# Reading a Minibinder Interface on the DUF6968 Domain, Edit by Edit

Target, a DUF6968 domain-containing protein from Streptomyces: MKNHAVIATRRLEAVARDGATFPVTLQLGAPYPDPDPAGDWICPCRLDGLSETTYEIHGVDGIQALALAADVLGSRLTEAAQDRGLTFTWGGESGLSASEVLLRPHTAGR
Starting binder, an 80-residue minibinder: MSARLRQLFAKAARANQEAVRKGMPEEELRRILEEIKQEVRRTAREEGLSEEETRNVLQQFSDGANALLREFRAIMAARQ

Here is the predicted structure of the unmutated complex.
């Protein structure tokens, strides 16, 4: 994530149909105001290992931009998993779907 | 990405906010977002982006627009 502070990551291992594995890192960057348009916010995000693209997700404020970026990471991971037949290993648990690695329970008040 | 293209992405976020404020029918918001997507396509072509670059920008726009629609649905559902 060049020129953007990373504020959250999730490290996964993707497992292809043929059993090959490779790392996938989901990254969210800090939302920032768009230098050109007044009042709009951008949240950068990446799926390192699946795409070379840094996505720049727009929201009307930083909270919306952040929430939308997290949603885009989820939808892109799901699409890549479907397109490539991927499952994931996360936290030592294998055979996970995209939705399972995005929707894992966490304690209230984390 | 150019300022013109970023302004179109911002236009989509603002359209979503206005749709939420008005309680717009989802179908109408979808039409508005699709219209903005076509502006993105035209603008990318006018600025000389390659076919691959244009495809990438349109994919980024679609990803954001779909996220906006999911947020819109969640907000409207919460108002019931």
């Amino acid at each position: 994530m060049k020129n953007h502070a990373v504020i959250a990551t999730r490290r996964l291992e993707a497992v292809a149909r043929d059993g090959a594995t490779f790392p996938v890192t989901l990254q969210l960057g800090a939302p920032y105001p768009d230098p050109d348009p007044a009042g709009d916010w951008i949240c950068p995000c990446r799926l390192d290992g699946l795409s070379e693209t840094t996505y720049e997700i727009h929201g009307v404020d930083g909270i919306q931009a952040l929430a939308l970026a997290a949603d885009v990471l989820g939808s892109r991971l799901t699409e890549a998993a479907q397109d490539r037949g991927l499952t994931f290993t996360w936290g030592g648990e294998s055979g996970l779907s995209a939705s399972e690695v995005l929707l894992r329970p966490h304690t209230a008040g984390r | 990405m150019s300022a013109r293209l970023r302004q179109l992405f911002a236009k989509a976020a603002r359209a979503n906010q206005e749709a939420v404020r008005k309680g717009m029918p989802e179908e109408e918001l979808r039409r508005i977002l699709e219209e903005i997507k076509q502006e993105v396509r035209r603008t990318a072509r006018e600025e000389g982006l390659s076919e691959e670059e244009t495809r990438n920008v349109l994919q980024q726009f679609s990803d954001g627009a779909n996220a906006l629609l999911r947020e819109f649905r969640a907000i409207m559902a919460a108002r019931q």

The modelled site on the target has three parts. A loop carries the acidic residues Asp34, Asp36 and Asp40; a strand runs through Tyr55, Glu56, Ile57, His58 and Gly59; and a helix presents Gln64, Leu68, Asp71, Val72, Ser75 and Arg76.

The binder meets this surface with two helices. On helix 1, Arg6 forms salt bridges with target Asp34 and Asp36, Phe9 lies against His58, Ala10 against Asp40, Ala13 against Gly59, and Gln17 against Val60. On helix 3, Asp63 pairs with target Arg76 and Arg70 with target Asp71, Glu71 hydrogen-bonds to Gln64, and binder Ala67 and Leu68 rest on target Leu68.

Nothing here was measured: the structures are predicted, and each edit's effect is inferred from how a structure prediction model rates the resulting interface. Each round edits the parent, the best design so far. Try to guess each outcome before reading on.

## Round 1

Met1, in the loop before helix 1, lightly touches target Glu56 and His58. Gly64, on helix 3, grazes Val72. What happens with tyrosine in place of Met1 and serine in place of Gly64?

The pair is predicted to impair binding, so the parent stays as it was. Tyr1 keeps only a faint contact with Glu56, and Ser64 swaps its light touch on Val72 for one on Ile57. Binder Ala67 also loses its packing on target Leu68. Perhaps the new side chains, though larger, simply find no firm partner.

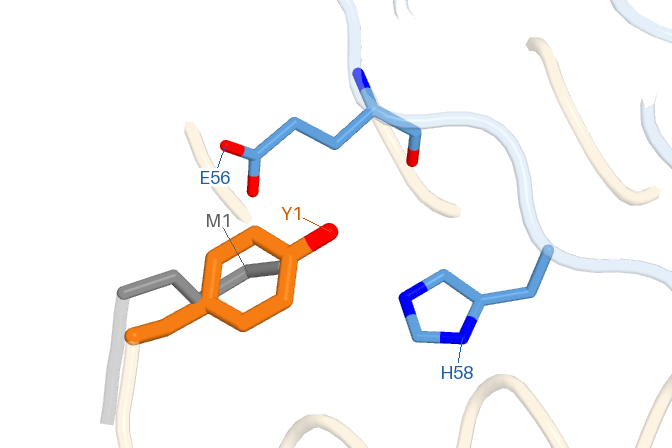
Tyrosine in place of Met1, near target Glu56 and His58, with the old side chain in gray, the new one in orange and the target's residues in blue. Here and below, any dashes link polar atoms that lie close in one sampled model; only those that persist from model to model count as bonds in the text.

## Round 2

Gln60, on helix 3, brushes target residues Thr53 to Glu56. Glu71, further along, hydrogen-bonds to Gln64 and packs on Gln64 and Leu68. How does the parent fare with alanine in place of Gln60 and histidine in place of Glu71?

Predicted binding is weaker, and neither edit is kept. The model no longer places the binder with confidence, so there are no new contacts to read. One possible factor is that alanine has no polar group to offer the strand, but the two edits can't be separated.

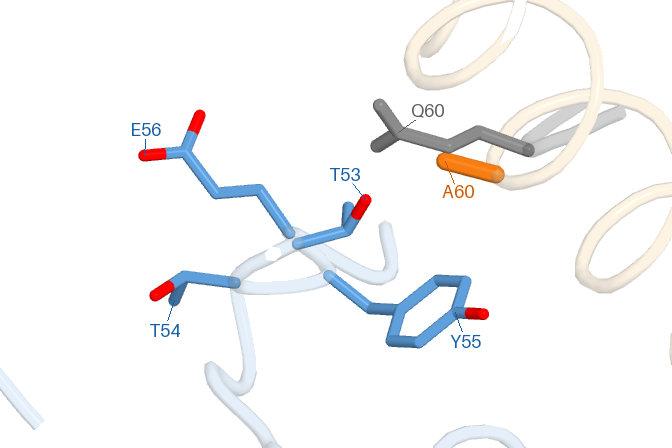
Alanine in place of Gln60, near target Thr53, Thr54, Tyr55 and Glu56.

## Round 3

Ala10, on helix 1, sits against target Asp40, and Gln59, on helix 3, lightly touches Arg76. Would arginine in place of Ala10, together with aspartate in place of Gln59, suit these charged neighbors?

The combination is expected to hurt badly, and the parent is unchanged. Both edits put a charge near its opposite, yet the predicted docking becomes uncertain. Arginine is far larger than alanine, so a lack of room at position 10 may outweigh any attraction.

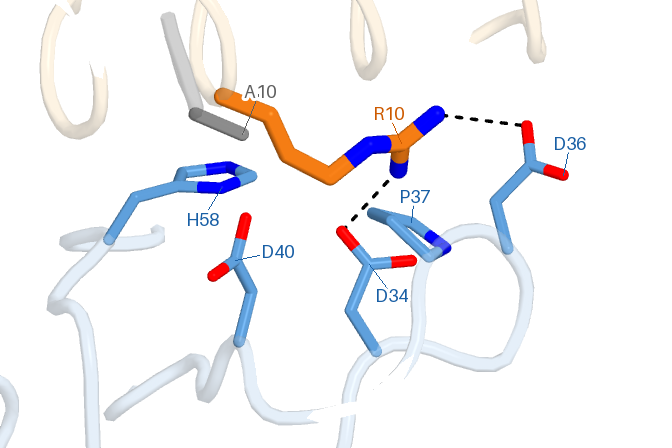
Arginine in place of Ala10, near target Asp34, Asp36, Pro37, Asp40 and His58.

## Round 4

What if leucine takes the place of Gln60, beside the strand, while isoleucine takes the place of binder Leu68, which packs on target Leu68?

This is predicted to be strongly deleterious, and the parent carries on without it. The modelled complex loses its dependable arrangement. Leucine cannot hydrogen-bond through its side chain, which may count against it beside the strand. Isoleucine is as greasy as the leucine it replaces, so its share is unclear.

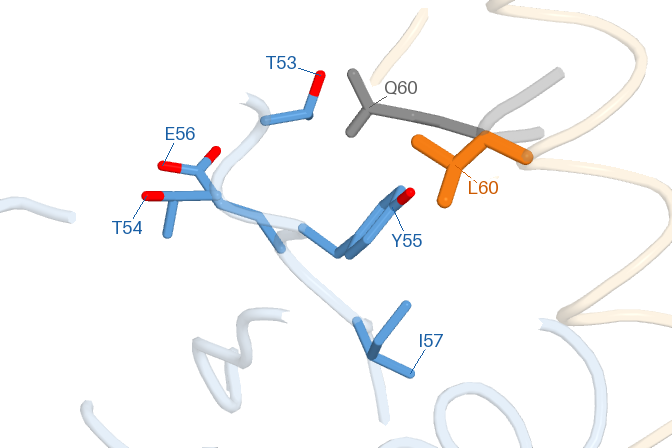
Leucine in place of Gln60, near target Thr53, Thr54, Tyr55, Glu56 and Ile57.

## Round 5

Gln17, near the end of the helix 1 contact surface, packs on target Val60. Does leucine there, along with leucine in place of Gln60, improve the greasy contact?

Predicted binding is much weaker, and both edits are dropped. No trustworthy placement emerges, so any gain against Val60 cannot be seen. Leucine at position 60 again removes a polar side chain, a plausible but unproven part of the loss.

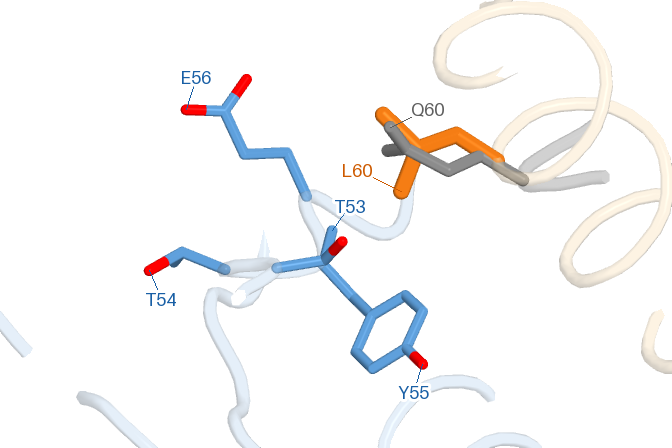
Leucine in place of Gln60, near target Thr53, Thr54, Tyr55 and Glu56.

## Round 6

Binder Leu68 packs on target Leu68, and two residues along, Arg70 forms a salt bridge with target Asp71. What follows from glutamate in place of both?

The double edit is predicted to diminish binding sharply, and the parent holds. The model cannot settle on an interface. Glutamate at position 70 would set a negative charge near negative Asp71, so repulsion likely contributes.

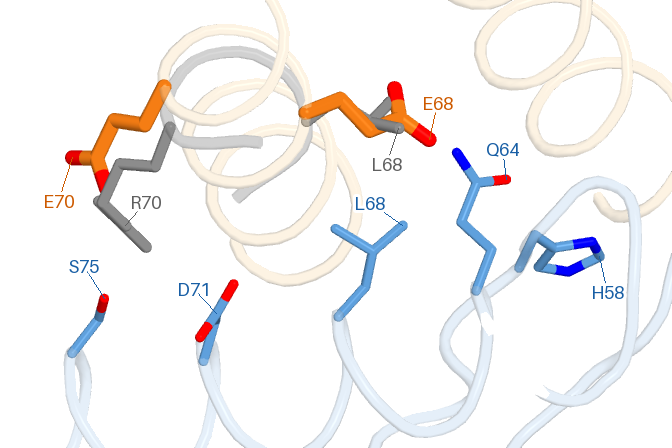
Glutamate in place of Leu68 and Arg70, near target His58, Gln64, Leu68, Asp71 and Ser75.

## Round 7

Ala10 rests on target Asp40, and Arg14, one turn later on helix 1, only grazes Val60. Can this face take tyrosine in place of Ala10 and phenylalanine in place of Arg14?

A large loss is predicted, and the parent does not change. The expected contacts are no longer reliably modelled. Tyrosine is much bulkier than alanine, so crowding at position 10 is a reasonable suspicion, though phenylalanine may matter too.

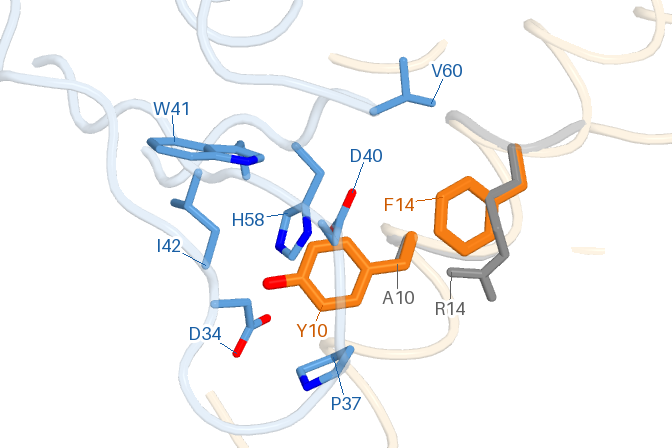
Tyrosine in place of Ala10 and phenylalanine in place of Arg14, laid onto the parent's pose, near target Asp34, Pro37, Asp40, Trp41, Ile42, His58 and Val60.

## Round 8

Phe9 packs on target His58, next to Ala10 on Asp40. How does the parent respond to glutamine in place of Phe9 and isoleucine in place of Ala10?

Badly: the pair is predicted to impair binding by a wide margin and is not carried forward. Confidence in the docked arrangement falls away. Isoleucine is another side chain larger than alanine, so limited space at position 10 may again play a part.

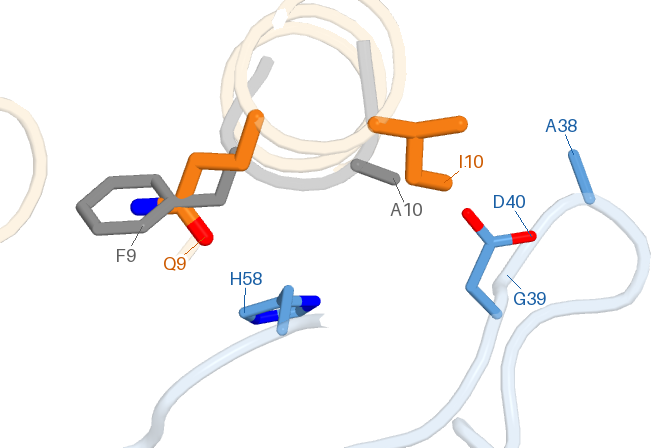
Isoleucine in place of Ala10 and glutamine in place of Phe9, near target Ala38, Gly39, Asp40 and His58.

## Round 9

Arg70 and Glu71 are neighbors on helix 3, one paired with target Asp71, the other hydrogen-bonded to Gln64. What does glutamate in place of Arg70 do alongside glutamine in place of Glu71?

It is expected to hurt severely, leaving the parent in place. No clear interface survives in the model. As before, a glutamate facing Asp71 would bring like charges together, the simplest inference here. What glutamine adds or costs is hidden.

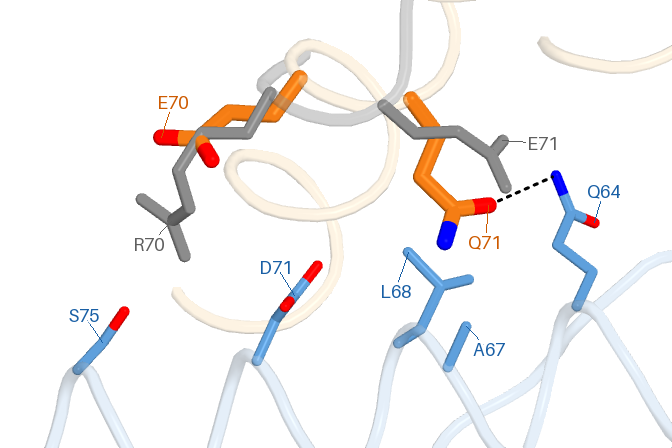
Glutamine in place of Glu71 and glutamate in place of Arg70, near target Gln64, Ala67, Leu68, Asp71 and Ser75.

## Round 10

Suppose the edit at Arg70 is neutral instead: glutamine there, with leucine in place of Phe9 against target His58. Is that easier to tolerate?

No, the pair is predicted to be strongly deleterious, and the parent remains. The model gives no firm docking. Glutamine is uncharged and cannot form arginine's salt bridge with Asp71, which may explain part of the loss. Leucine's effect at position 9 cannot be told apart.

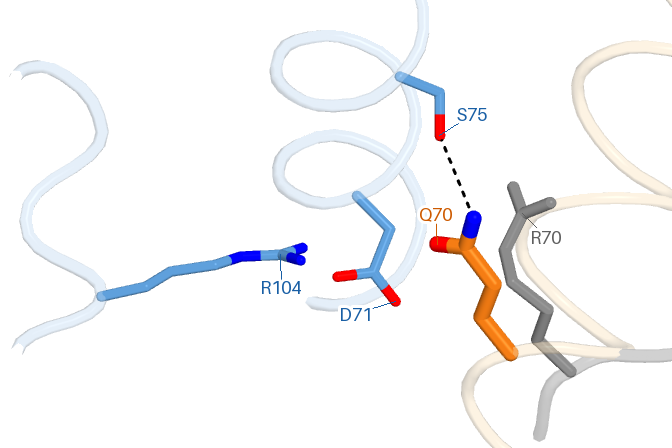
Glutamine in place of Arg70, near target Asp71, Ser75 and Arg104.

## Round 11

Gln60 brushes the strand and Gly64 barely meets Val72, both on helix 3. What changes with asparagine in place of each?

Predicted binding is far stronger, and both edits enter the parent. The side chain of Asn60 hydrogen-bonds to the backbone of target Glu56. That of Asn64 hydrogen-bonds to the backbone of His58, and the residue also packs on Ile57 and His58. Asparagine's compact polar side chain probably suits this strand, though the edits were not tested apart.

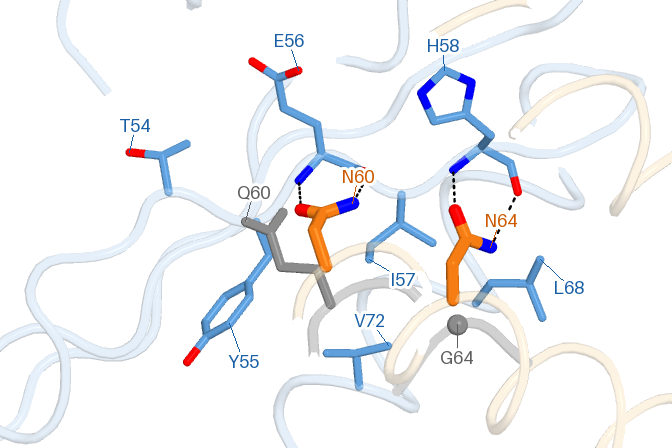
Asparagine in place of Gln60 and Gly64, near target Thr54, Tyr55, Glu56, Ile57, His58, Leu68 and Val72.

## Round 12

With Asn60 and Asn64 now in the parent, attention returns to the start of the binder. Met1 lightly touches Glu56 and His58, and Phe9 packs on His58. What do proline in place of Met1 and threonine in place of Phe9 bring?

The pair is predicted to improve binding, a plain gain, and joins the parent. Pro1 now packs on Glu56, and Thr9 still packs on His58. Nearby, Gln7 gains a hydrogen bond to Asp36 while Arg6 gives up its salt bridge there, keeping the one to Asp34. The firmer contact at position 1 may help, but credit belongs to the pair.

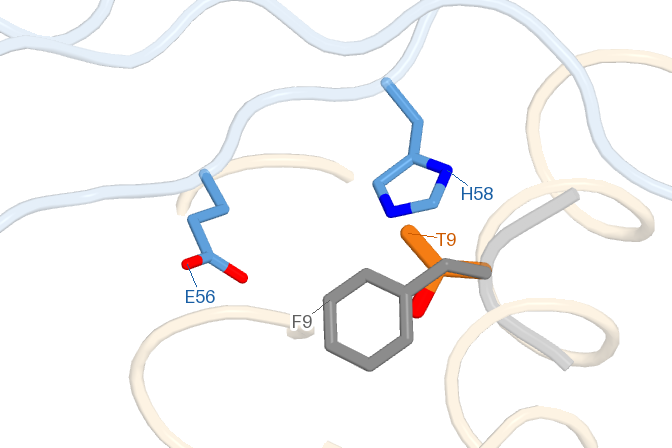
Threonine in place of Phe9, near target Glu56 and His58.

## Round 13

Arg6, on helix 1, pairs with target Asp34, and Asn60 holds the backbone of Glu56. What becomes of the parent with glutamate in place of Arg6 and histidine in place of Asn60?

Predicted binding is much weaker, and neither edit stays. The modelled interface loses its certainty. Glutamate near Asp34 would turn attraction into repulsion, a likely contributor, while histidine's own effect stays unknown.

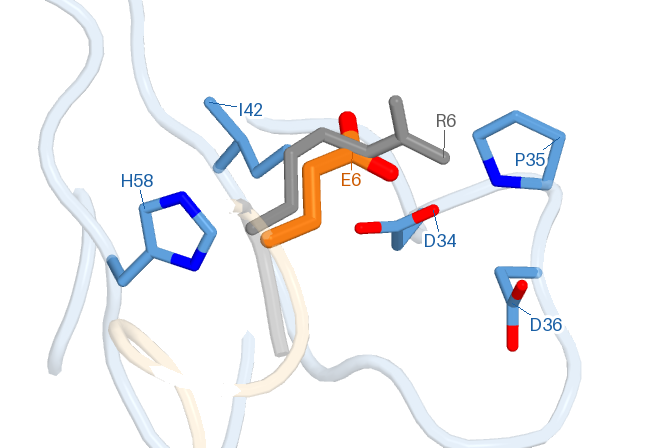
Glutamate in place of Arg6, laid onto the parent's pose, near target Asp34, Pro35, Asp36, Ile42 and His58.

## Round 14

Now the charge at position 6 is kept: lysine in place of Arg6, with glutamine in place of Glu71. Is that enough?

It is not; the pair is predicted to diminish binding greatly, and the parent stands. Lys6 keeps the salt bridge with Asp34 and packs on His58, while Gln71 keeps its hydrogen bond to Gln64 and its packing on Leu68. Gln7 loses its hydrogen bond to Asp36. These modest changes don't explain so large a drop.

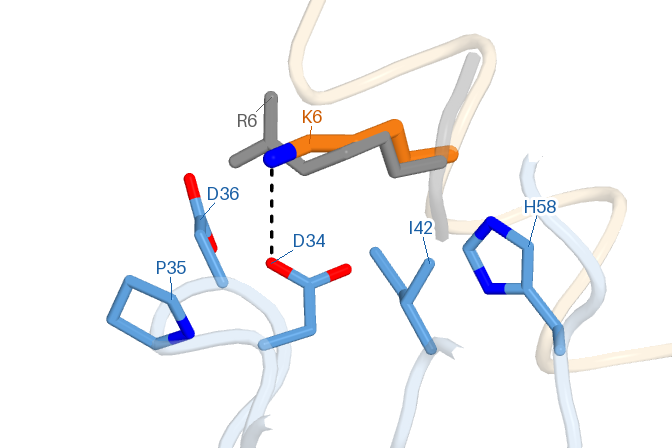
Lysine in place of Arg6, near target Asp34, Pro35, Asp36, Ile42 and His58.

## Round 15

Gln17 packs on target Val60, and Arg70 pairs with Asp71. How does arginine in place of Gln17 combine with asparagine in place of Arg70?

The result is predicted to be deleterious, plainly though not drastically, so the parent is kept. Arg17 still packs on Val60. Asn70 manages a hydrogen bond to Asp71, but being uncharged it cannot restore the salt bridge, which may account for some of the loss.

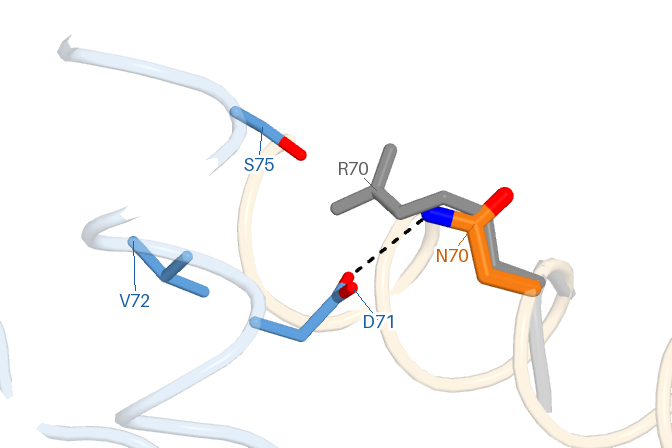
Asparagine in place of Arg70, near target Asp71, Val72 and Ser75.

## Round 16

What if both positions turn greasy, with leucine in place of Arg6 and phenylalanine in place of binder Leu68?

The double edit is expected to hurt a great deal, and the parent is untouched. The model finds no settled interface. Leucine has no charge to pair with Asp34, a probable cost; whether phenylalanine fits against target Leu68 cannot be judged.

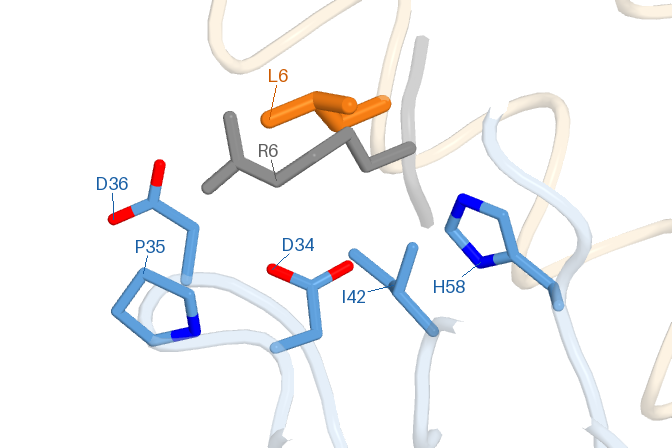
Leucine in place of Arg6, near target Asp34, Pro35, Asp36, Ile42 and His58.

## Round 17

Pro1 packs on target Glu56, and Ala10 packs on Asp40. What do aspartate in place of Pro1 and serine in place of Ala10 do?

Together they are predicted to impair binding, and the parent is retained. Ser10 gains hydrogen bonds to Asp40 and His58, and Arg14 gains a salt bridge with Asp40. Yet Asp1 has no lasting contact, Arg6 no longer packs on Asp34, and Gln7 loses its bond to Asp36. Aspartate near Glu56 places two negative charges close together, which may be part of the cost.

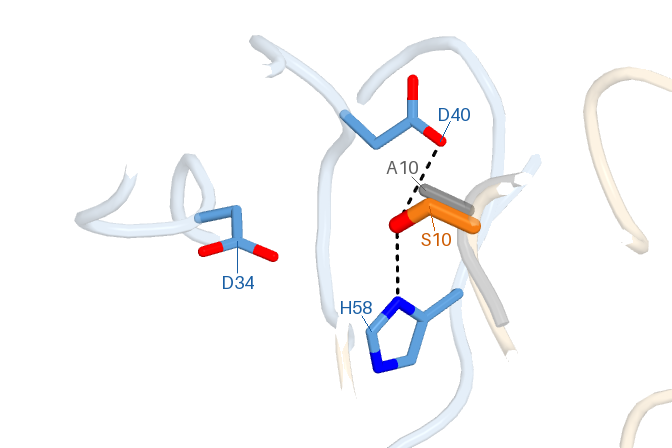
Serine in place of Ala10, near target Asp34, Asp40 and His58.

## Round 18

Asn16, on helix 1, lightly touches target Gln64, and Arg70 pairs with Asp71. Does the parent accept tyrosine in place of Asn16 and lysine in place of Arg70?

Predicted binding falls steeply, and both edits are left out. Lys70 keeps both the packing and the salt bridge with Asp71, and new contacts appear from Arg14 to Asp40 and Gln17 to Gln64. But Tyr16 finds no stable partner, Arg6 loses Asp34 and Thr9 loses His58. Bulky tyrosine may disturb how helix 1 sits, though this remains a guess.

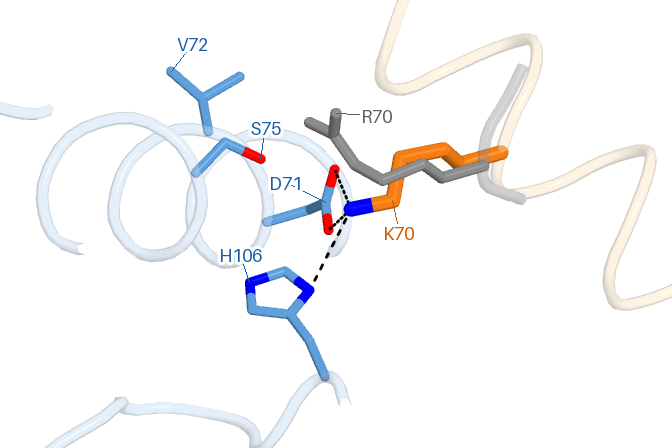
Lysine in place of Arg70, near target Asp71, Val72, Ser75 and His106.

## The best design

The best design is the parent from round 12. It differs from the start by Pro1, Thr9, Asn60 and Asn64, and is predicted to bind far more strongly.

Final binder: PSARLRQLTAKAARANQEAVRKGMPEEELRRILEEIKQEVRRTAREEGLSEEETRNVLQNFSDNANALLREFRAIMAARQ

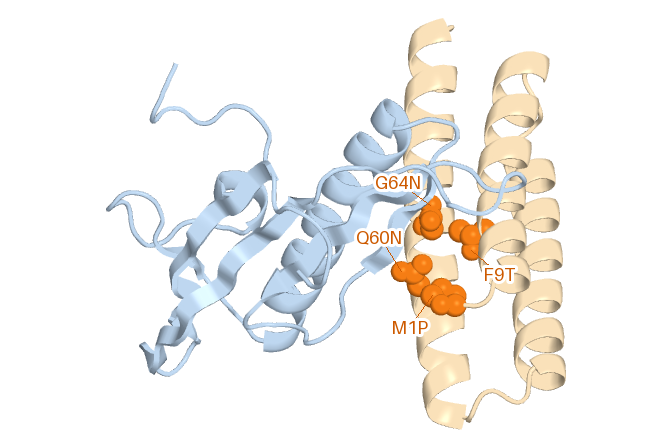
The whole final complex, with the target in pale blue, the binder in pale orange and the side chains that differ from the start as orange spheres.

## What this target wants from a binder

The predictions favor matching each part of the site with its own chemistry. Facing the acidic loop, position 6 favors arginine: glutamate and leucine both came with large losses, and so did lysine, even with its salt bridge intact. Position 10 favors something small. Every round with a bulky residue there fared far worse, and serine, despite new hydrogen bonds, came in a losing pair.

Along the strand, positions 60 and 64 favor asparagine, whose side chains reach the target's backbone. Alanine, leucine and histidine at 60, and serine at 64, all appeared in weaker designs. Position 1 favors proline over tyrosine or aspartate, and position 9 accepts threonine against His58.

Against the target's helix, position 70 favors arginine opposite Asp71. Avoid glutamate there, and don't assume that lysine or a neutral polar residue can stand in. Leucine at 68 and glutamate at 71 are best left alone, since no round that changed them did well.

Because edits came in pairs, these are leanings rather than rules. Testing the edits singly, and then at the bench, would show which ones truly matter.